Designing a minibinder against a Bacteriovoracales 2OG-Fe(II) oxygenase family protein

Target sequence: MHIIKDQELLKNGHLVKTFPMGDEVILMIKKQDYLELDRWIQEKLQKDGALFNELYQYANFNSIEHIIAKREAQTDEEGIWHCDGSRNLAFTLSLNLNPNHIEGGELFFRKKGEEQYLTFTPPQLGTLIIFCTGMNGFEHRVGKVTKGERLTFAGWCSL

Starting binder, 79 residues: MKIYTFEELKEEIKKVYEKHLEEKKKEPSREIFKELLNLSKEIQMLENKEERKIAKELIKEYFKNVLGFEDVLGLIYPA

Computed backbone of the complex, before any changes:
């Protein structure tokens, strides 16, 4: 039984999509209303929600974890290469209103054991990157933010 | 979601690790991972950048030898 249901995703390890971001979300971001943002994404991730349905096209799963991920300049916290372990699928949904003001914060993505990697600079609001975990032999890390603020919904889908 | 002070959050991280040890399994249970997710959410709410860094490093240090550490890393280094 295949957990990943998409051949391009299996081959390349990732997909890039756009998810609709209404004015209410933009307002929540400007107000830094992370509680309302968390509630918003939870609604979209409920069964038959728009984000749930988008993700379910690509993998079988019955549970979803999500978190608002914020990375700011002047932290020594850079991501390390990791694979998200036993999760079936991972995703990141951009909340960046002004991505051109961000330096660093790249998502680096590669097959385990390879030195070559893909680089995703912080994308515009509503960019949805869906990607494979270590279960399909991929790993990723987020580079240090050196200017501005990188904000995303990060999430994971599991059985 | 409860808002914790930084000192409260450090104590909660320690308590979650102690619960894991009491389970006497190399791999943390689903319940432990749920608590870790909630702690990571609270860490993201800390205003102080250095406190956020320290809290994430504390989770990493406590859990570095568990089976499933890659799942823990995902929670503290979300994309």

The site spans a target strand (Glu65 to Glu72), the following loop (Thr75 to Arg87), neighboring strand residues such as Trp156, and a helix bearing Tyr34 and Asp38. The binder meets it with helices 2, 3 and 4 and its C-terminal tail. All structures and outcomes here come from computation, not from binding measurements. Every swap is made in the binder, starting from the baseline, the best design so far.

1. With Leu37→Arg and Ala79→Trp, predicted affinity falls sharply. The variant has no reliable docking position. In the baseline, Leu37 rests against target Glu65, and the backbone of Ala79 hydrogen-bonds to target Thr92, Arg150 and Thr152. A bulky indole may not fit that terminal anchor, though either swap could be responsible.

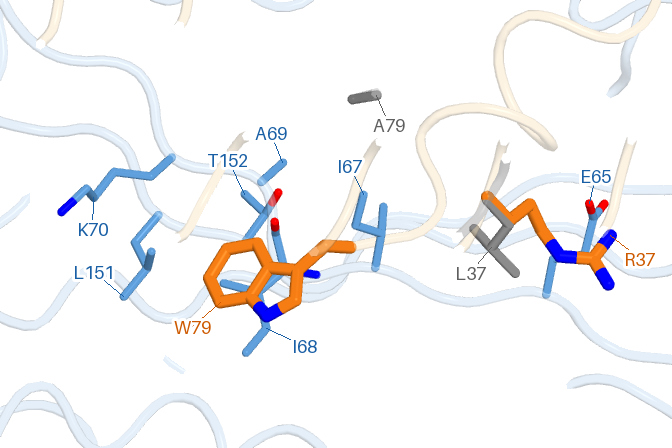
Ala79→Trp and Leu37→Arg overlaid on the baseline pose near target Glu65, Ile67 and Thr152, with old side chains gray, new ones orange and target residues blue. In every panel, a dashed line is a polar contact in that particular model; the discussion ignores those that don't recur across predictions.

2. Leu37→Ile, Glu70→Ser and Pro78→Lys are predicted to be very harmful, leaving the binding mode uncertain. Glu70 had hydrogen-bonded to the target's Cys83 backbone, and Pro78 had lain against target Ile67, Ala69 and Trp156. Serine may be too short for the first role, and lysine too polar for the second.

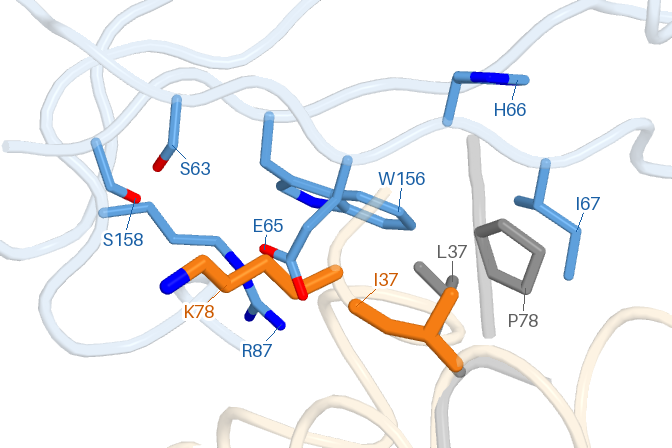
Pro78→Lys and Leu37→Ile superimposed on the baseline pose, with target Glu65, Ile67 and Trp156.

3. The variant with Leu37→Tyr, Lys49→Pro and Gly74→Ala is superior by the score. Tyr37 keeps the contact with target Glu65, reaches Ile67 and hydrogen-bonds to the His66 backbone. Ala74 sets a methyl group against target Asp84 and Trp156, which glycine only grazed. Pro49 gives up a salt bridge to target Glu72 but still touches Thr75. The added packing plausibly outweighs that loss, and all three swaps enter the baseline.

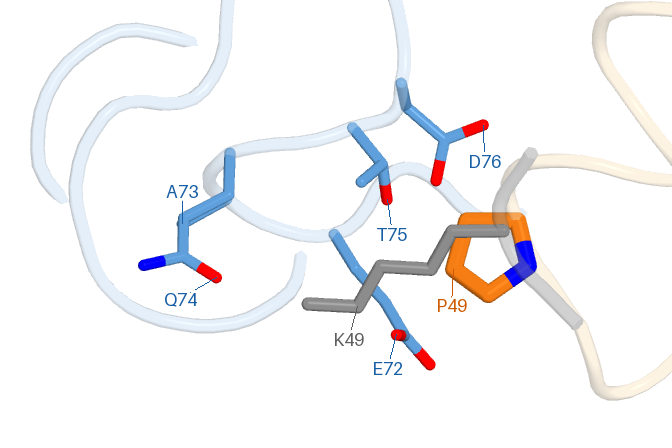
Lys49→Pro beside target Glu72, Thr75 and Asp76.

4. Pro28→Ser with Met45→Ile is predicted to be harmless, with essentially no change. Position 28 makes no lasting contact either way, and isoleucine covers target Tyr34 and Ile68 as methionine did. The baseline stands.

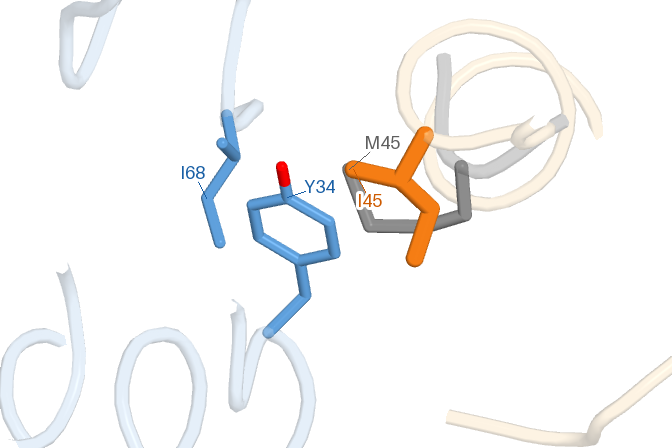
Met45→Ile with target Tyr34 and Ile68.

5. Tyr37→Ala, Met45→Leu and Leu73→Glu make a variant that is far inferior by the score. Ala37 loses the hydrogen bond to target His66 and nearly all of tyrosine's packing. Leu45 keeps target Tyr34 but misses Ile68, and Glu73 only brushes target Ile80, which leucine had covered. Each swap thins the nonpolar contact, so the penalty may be shared.

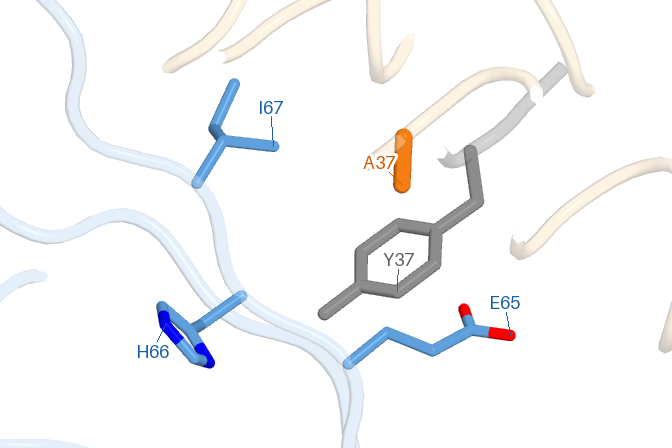
Tyr37→Ala opposite target Glu65, His66 and Ile67.

6. After Pro49→Gln, Arg52→Tyr, Glu70→Val and Ala74→Arg, predicted affinity falls steeply, and no dependable complex emerges. Tyrosine cannot replace Arg52's salt bridge to target Asp76, nor can valine's side chain hydrogen-bond to target Cys83. Arginine may also overfill Ala74's space beside target Trp156.

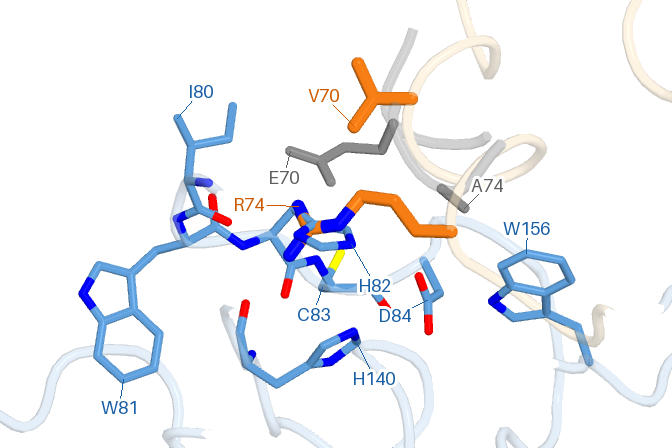
Ala74→Arg and Glu70→Val overlaid on the baseline pose, near target Cys83, Asp84 and Trp156.

7. Met1→Ile, Tyr37→Lys, Glu50→His and Asp71→Asn are together predicted to be very harmful. The binder's placement becomes uncertain. Met1 and Glu50 had been marginal, whereas Asp71 had hydrogen-bonded to target Ser86 and formed a salt bridge with Arg87. Losing that charge and the Tyr37 ring is the likelier explanation.

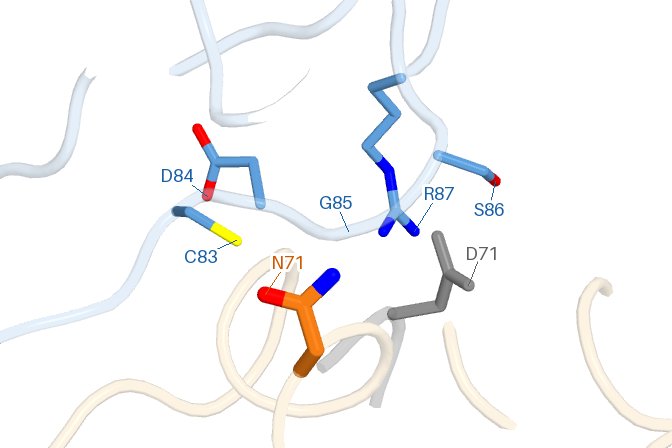
Asp71→Asn placed on the baseline pose beside target Gly85, Ser86 and Arg87.

8. Predicted affinity falls a long way with Tyr37→Arg, Tyr77→Ile and Pro78→Trp, and the model cannot dock the variant convincingly. Baseline Tyr77 lies on target Gly79 and Ile80, while Pro78 fits against target Ala69 and Trp156. Reshaping both may disturb the tail's backbone hydrogen bonds to target His82 and Arg71, on top of the change at 37.

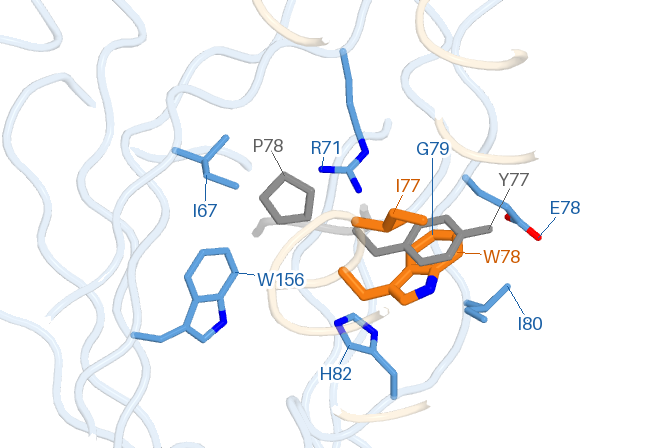
Pro78→Trp and Tyr77→Ile superimposed on the baseline pose, with target Arg71, Ile80 and Trp156.

9. Combining Lys41→Ala, Arg52→Tyr, Lys56→Arg and Ala74→Glu proves much inferior by the score. No trustworthy pose remains. The swaps remove the positive partners of target Asp38 (Lys41) and Asp76 (Arg52), and Glu74 would put a carboxylate near target Asp84, where repulsion is plausible.

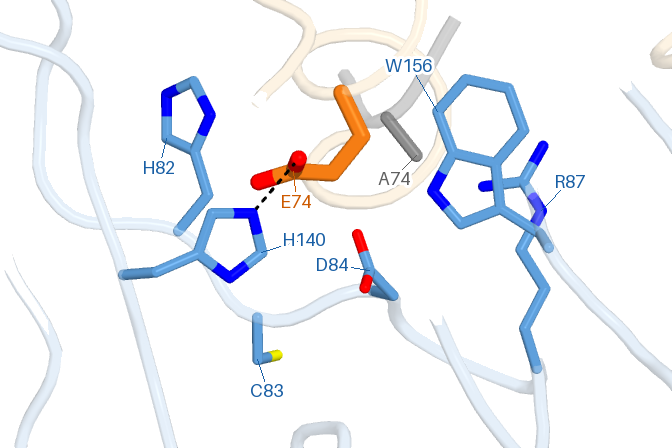
Ala74→Glu among target His82, Asp84, Arg87 and Trp156.

10. Tyr37→Asn and Gln44→Phe are predicted to be strongly harmful. Asn37 retains the hydrogen bond to target His66 but loses Ile67, and Phe44 trades target Ile68 for Ala69. Farther away, Ala79 loses its bonds to target Thr92 and Thr152. Keeping the hydrogen bond at 37 is thus not enough to preserve this interface.

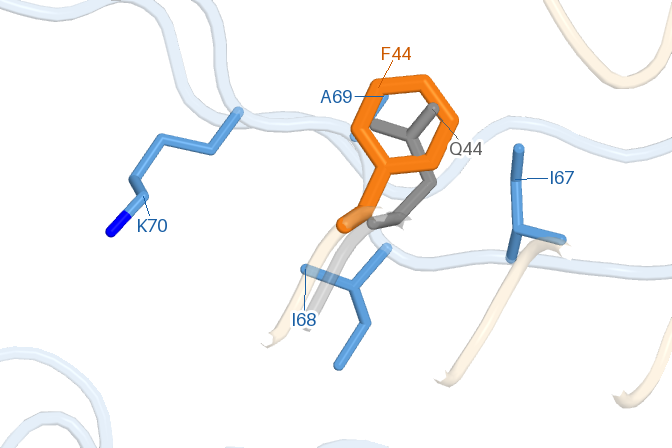
Gln44→Phe along target Ile67, Ile68 and Ala69.

11. With Tyr37→His, Glu47→Arg, Asp71→Asn and Ala79→Glu, predicted affinity falls markedly. The binder shifts, and neither His37 nor Asn71 holds a stable contact. Glu79 forms a salt bridge with target Arg71 in place of the former backbone hydrogen bonds, apparently a poor exchange. Arg47 only skims the target.

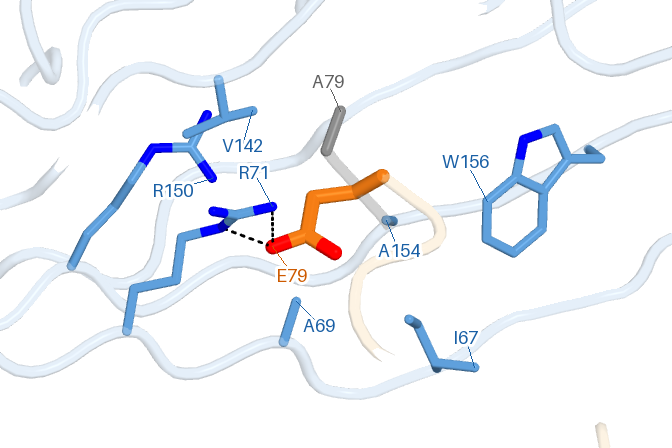
Ala79→Glu near target Ala69, Arg71 and Arg150.

12. The set Gln44→Lys, Pro49→Phe, Glu57→Ile and Glu70→Arg is far inferior by the score and yields no credible docking. Gln44 had packed against target Ile67 and Ile68, where a charge may be unwelcome. Arg70 reverses the charge of a residue bonded to the target's Cys83 backbone. Either might outweigh any relief from moving Glu57's charge away from target Glu77.

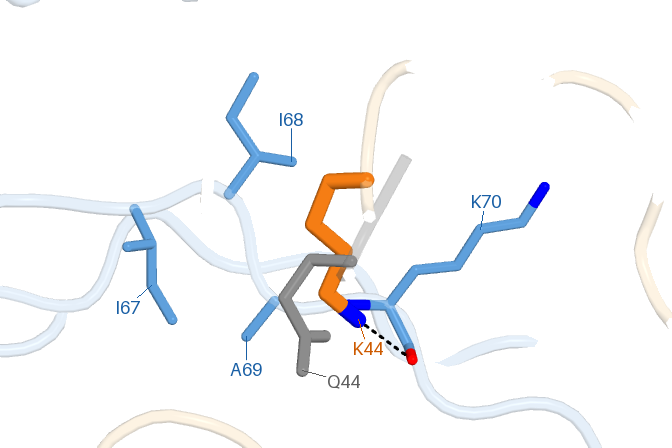
Gln44→Lys beside target Ile67, Ile68 and Lys70.

13. Lys41→His, Leu75→Thr and Pro78→Leu are predicted to be highly harmful, with the pose left unresolved. Histidine is shorter than lysine and mostly neutral, so it probably forfeits the salt bridge to target Asp38. Leu75 had touched the target only lightly, while Leu78 lacks the ring that may hold the tail in shape.

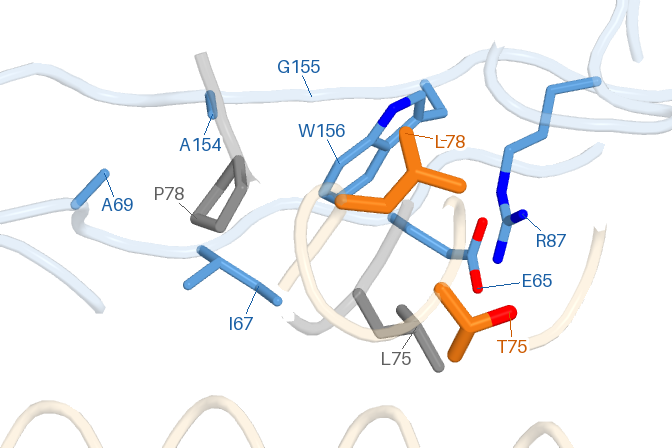
Pro78→Leu and Leu75→Thr overlaid on the baseline pose, near target Ile67, Ala69 and Trp156.

14. With Met45→Ile, Glu47→Pro, Glu57→Lys and Glu61→Asp, predicted affinity rises. Ile45 keeps the same partners and was part of the neutral variant 4. Pro47 makes only glancing contact, and Asp61 has no steady partner. Lys57 has none either, but it removes a negative charge near target Glu77. That relief, or a loop stiffened by proline, could explain the gain. All four swaps join the baseline.

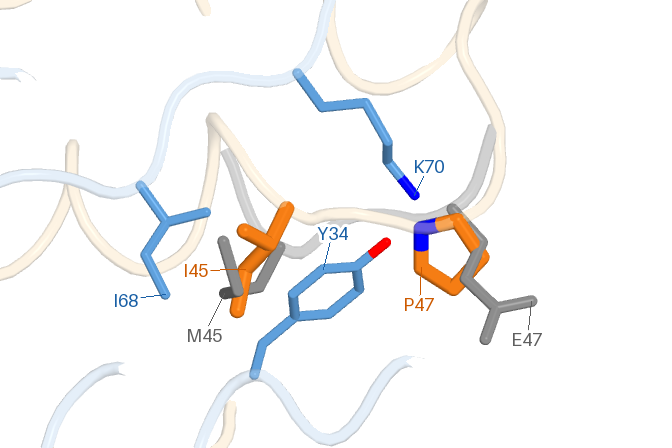
Met45→Ile and Glu47→Pro with target Tyr34, Ile68 and Lys70.

15. Tyr37→His, Lys41→Arg, Glu70→Lys and Leu73→Val are much inferior by the score. Arg41 preserves the salt bridge to target Asp38, and Val73 still meets target Ile80. However, His37 loses target His66 and Ile67, Lys70 leaves target Cys83 for Ile80 and Trp81, and Arg52 parts from target Asp76. These losses probably dominate.

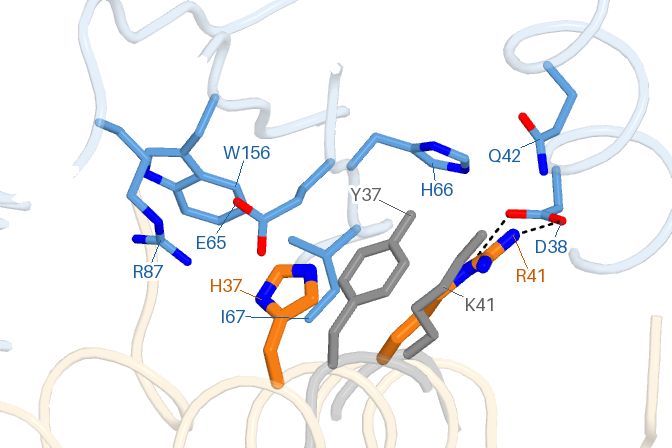
Tyr37→His and Lys41→Arg facing target Asp38, Glu65, His66 and Ile67.

16. Ile3→Leu with Tyr62→Lys is predicted to be helpful. Leu3 packs against target Leu35, which isoleucine did not steadily reach, while position 62 has no lasting contact before or after. The new hydrophobic contact is the visible candidate for the gain, although the swaps are not tested separately. Both are kept.

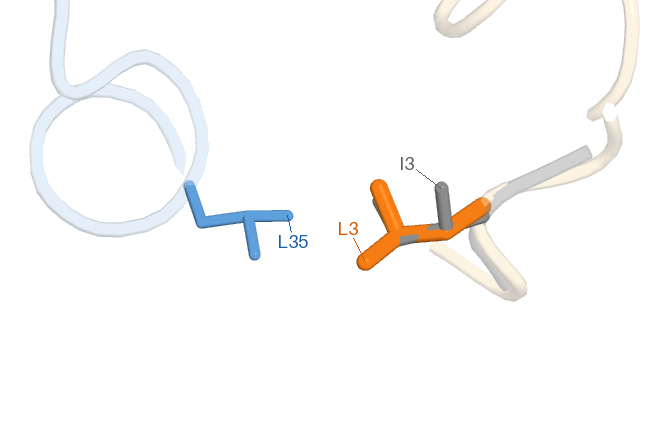
Ile3→Leu next to target Leu35.

Variant 16 is the best design overall. It combines the swaps of variants 3, 14 and 16, is far superior to the start by the score, and has a confidently predicted interface.

Final binder: MKLYTFEELKEEIKKVYEKHLEEKKKEPSREIFKELYNLSKEIQILPNPEERKIAKKLIKDKFKNVLGFEDVLALIYPA

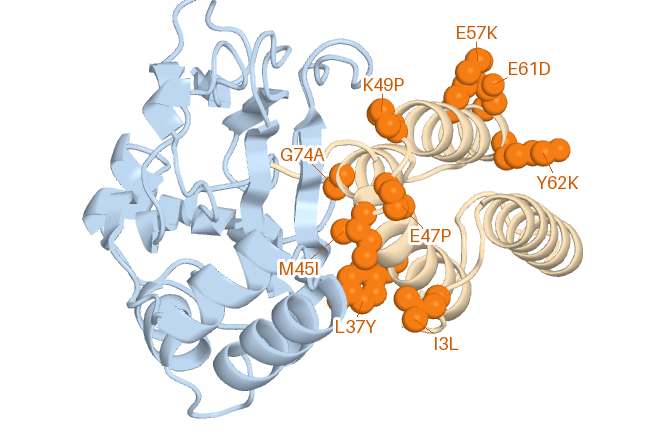
The final complex, with the target pale blue, the binder pale orange and side chains changed from the start as orange spheres.

Because the swaps come in groups, preferences at single positions remain inferences. Along the target strand, the predictions favor Tyr37 for both packing and a backbone hydrogen bond, with Gln44 beside it. They favor nonpolar side chains at binder positions 3, 45 and 73, facing target Leu35, Tyr34 and Ile80 respectively. Positive Lys41 and Arg52 suit target Asp38 and Asp76, while acidic Glu70 and Asp71 suit the target loop from Cys83 to Arg87. Compact Ala74 and Pro78 fit against target Trp156, and Tyr77 and Ala79 complete a tail anchored through its backbone.

The predictions argue against bulk or charge at binder positions 74, 78 and 79, against losing the acids at 70 and 71, and against giving up tyrosine at 37. An acid at 57, near target Glu77, may also be best avoided.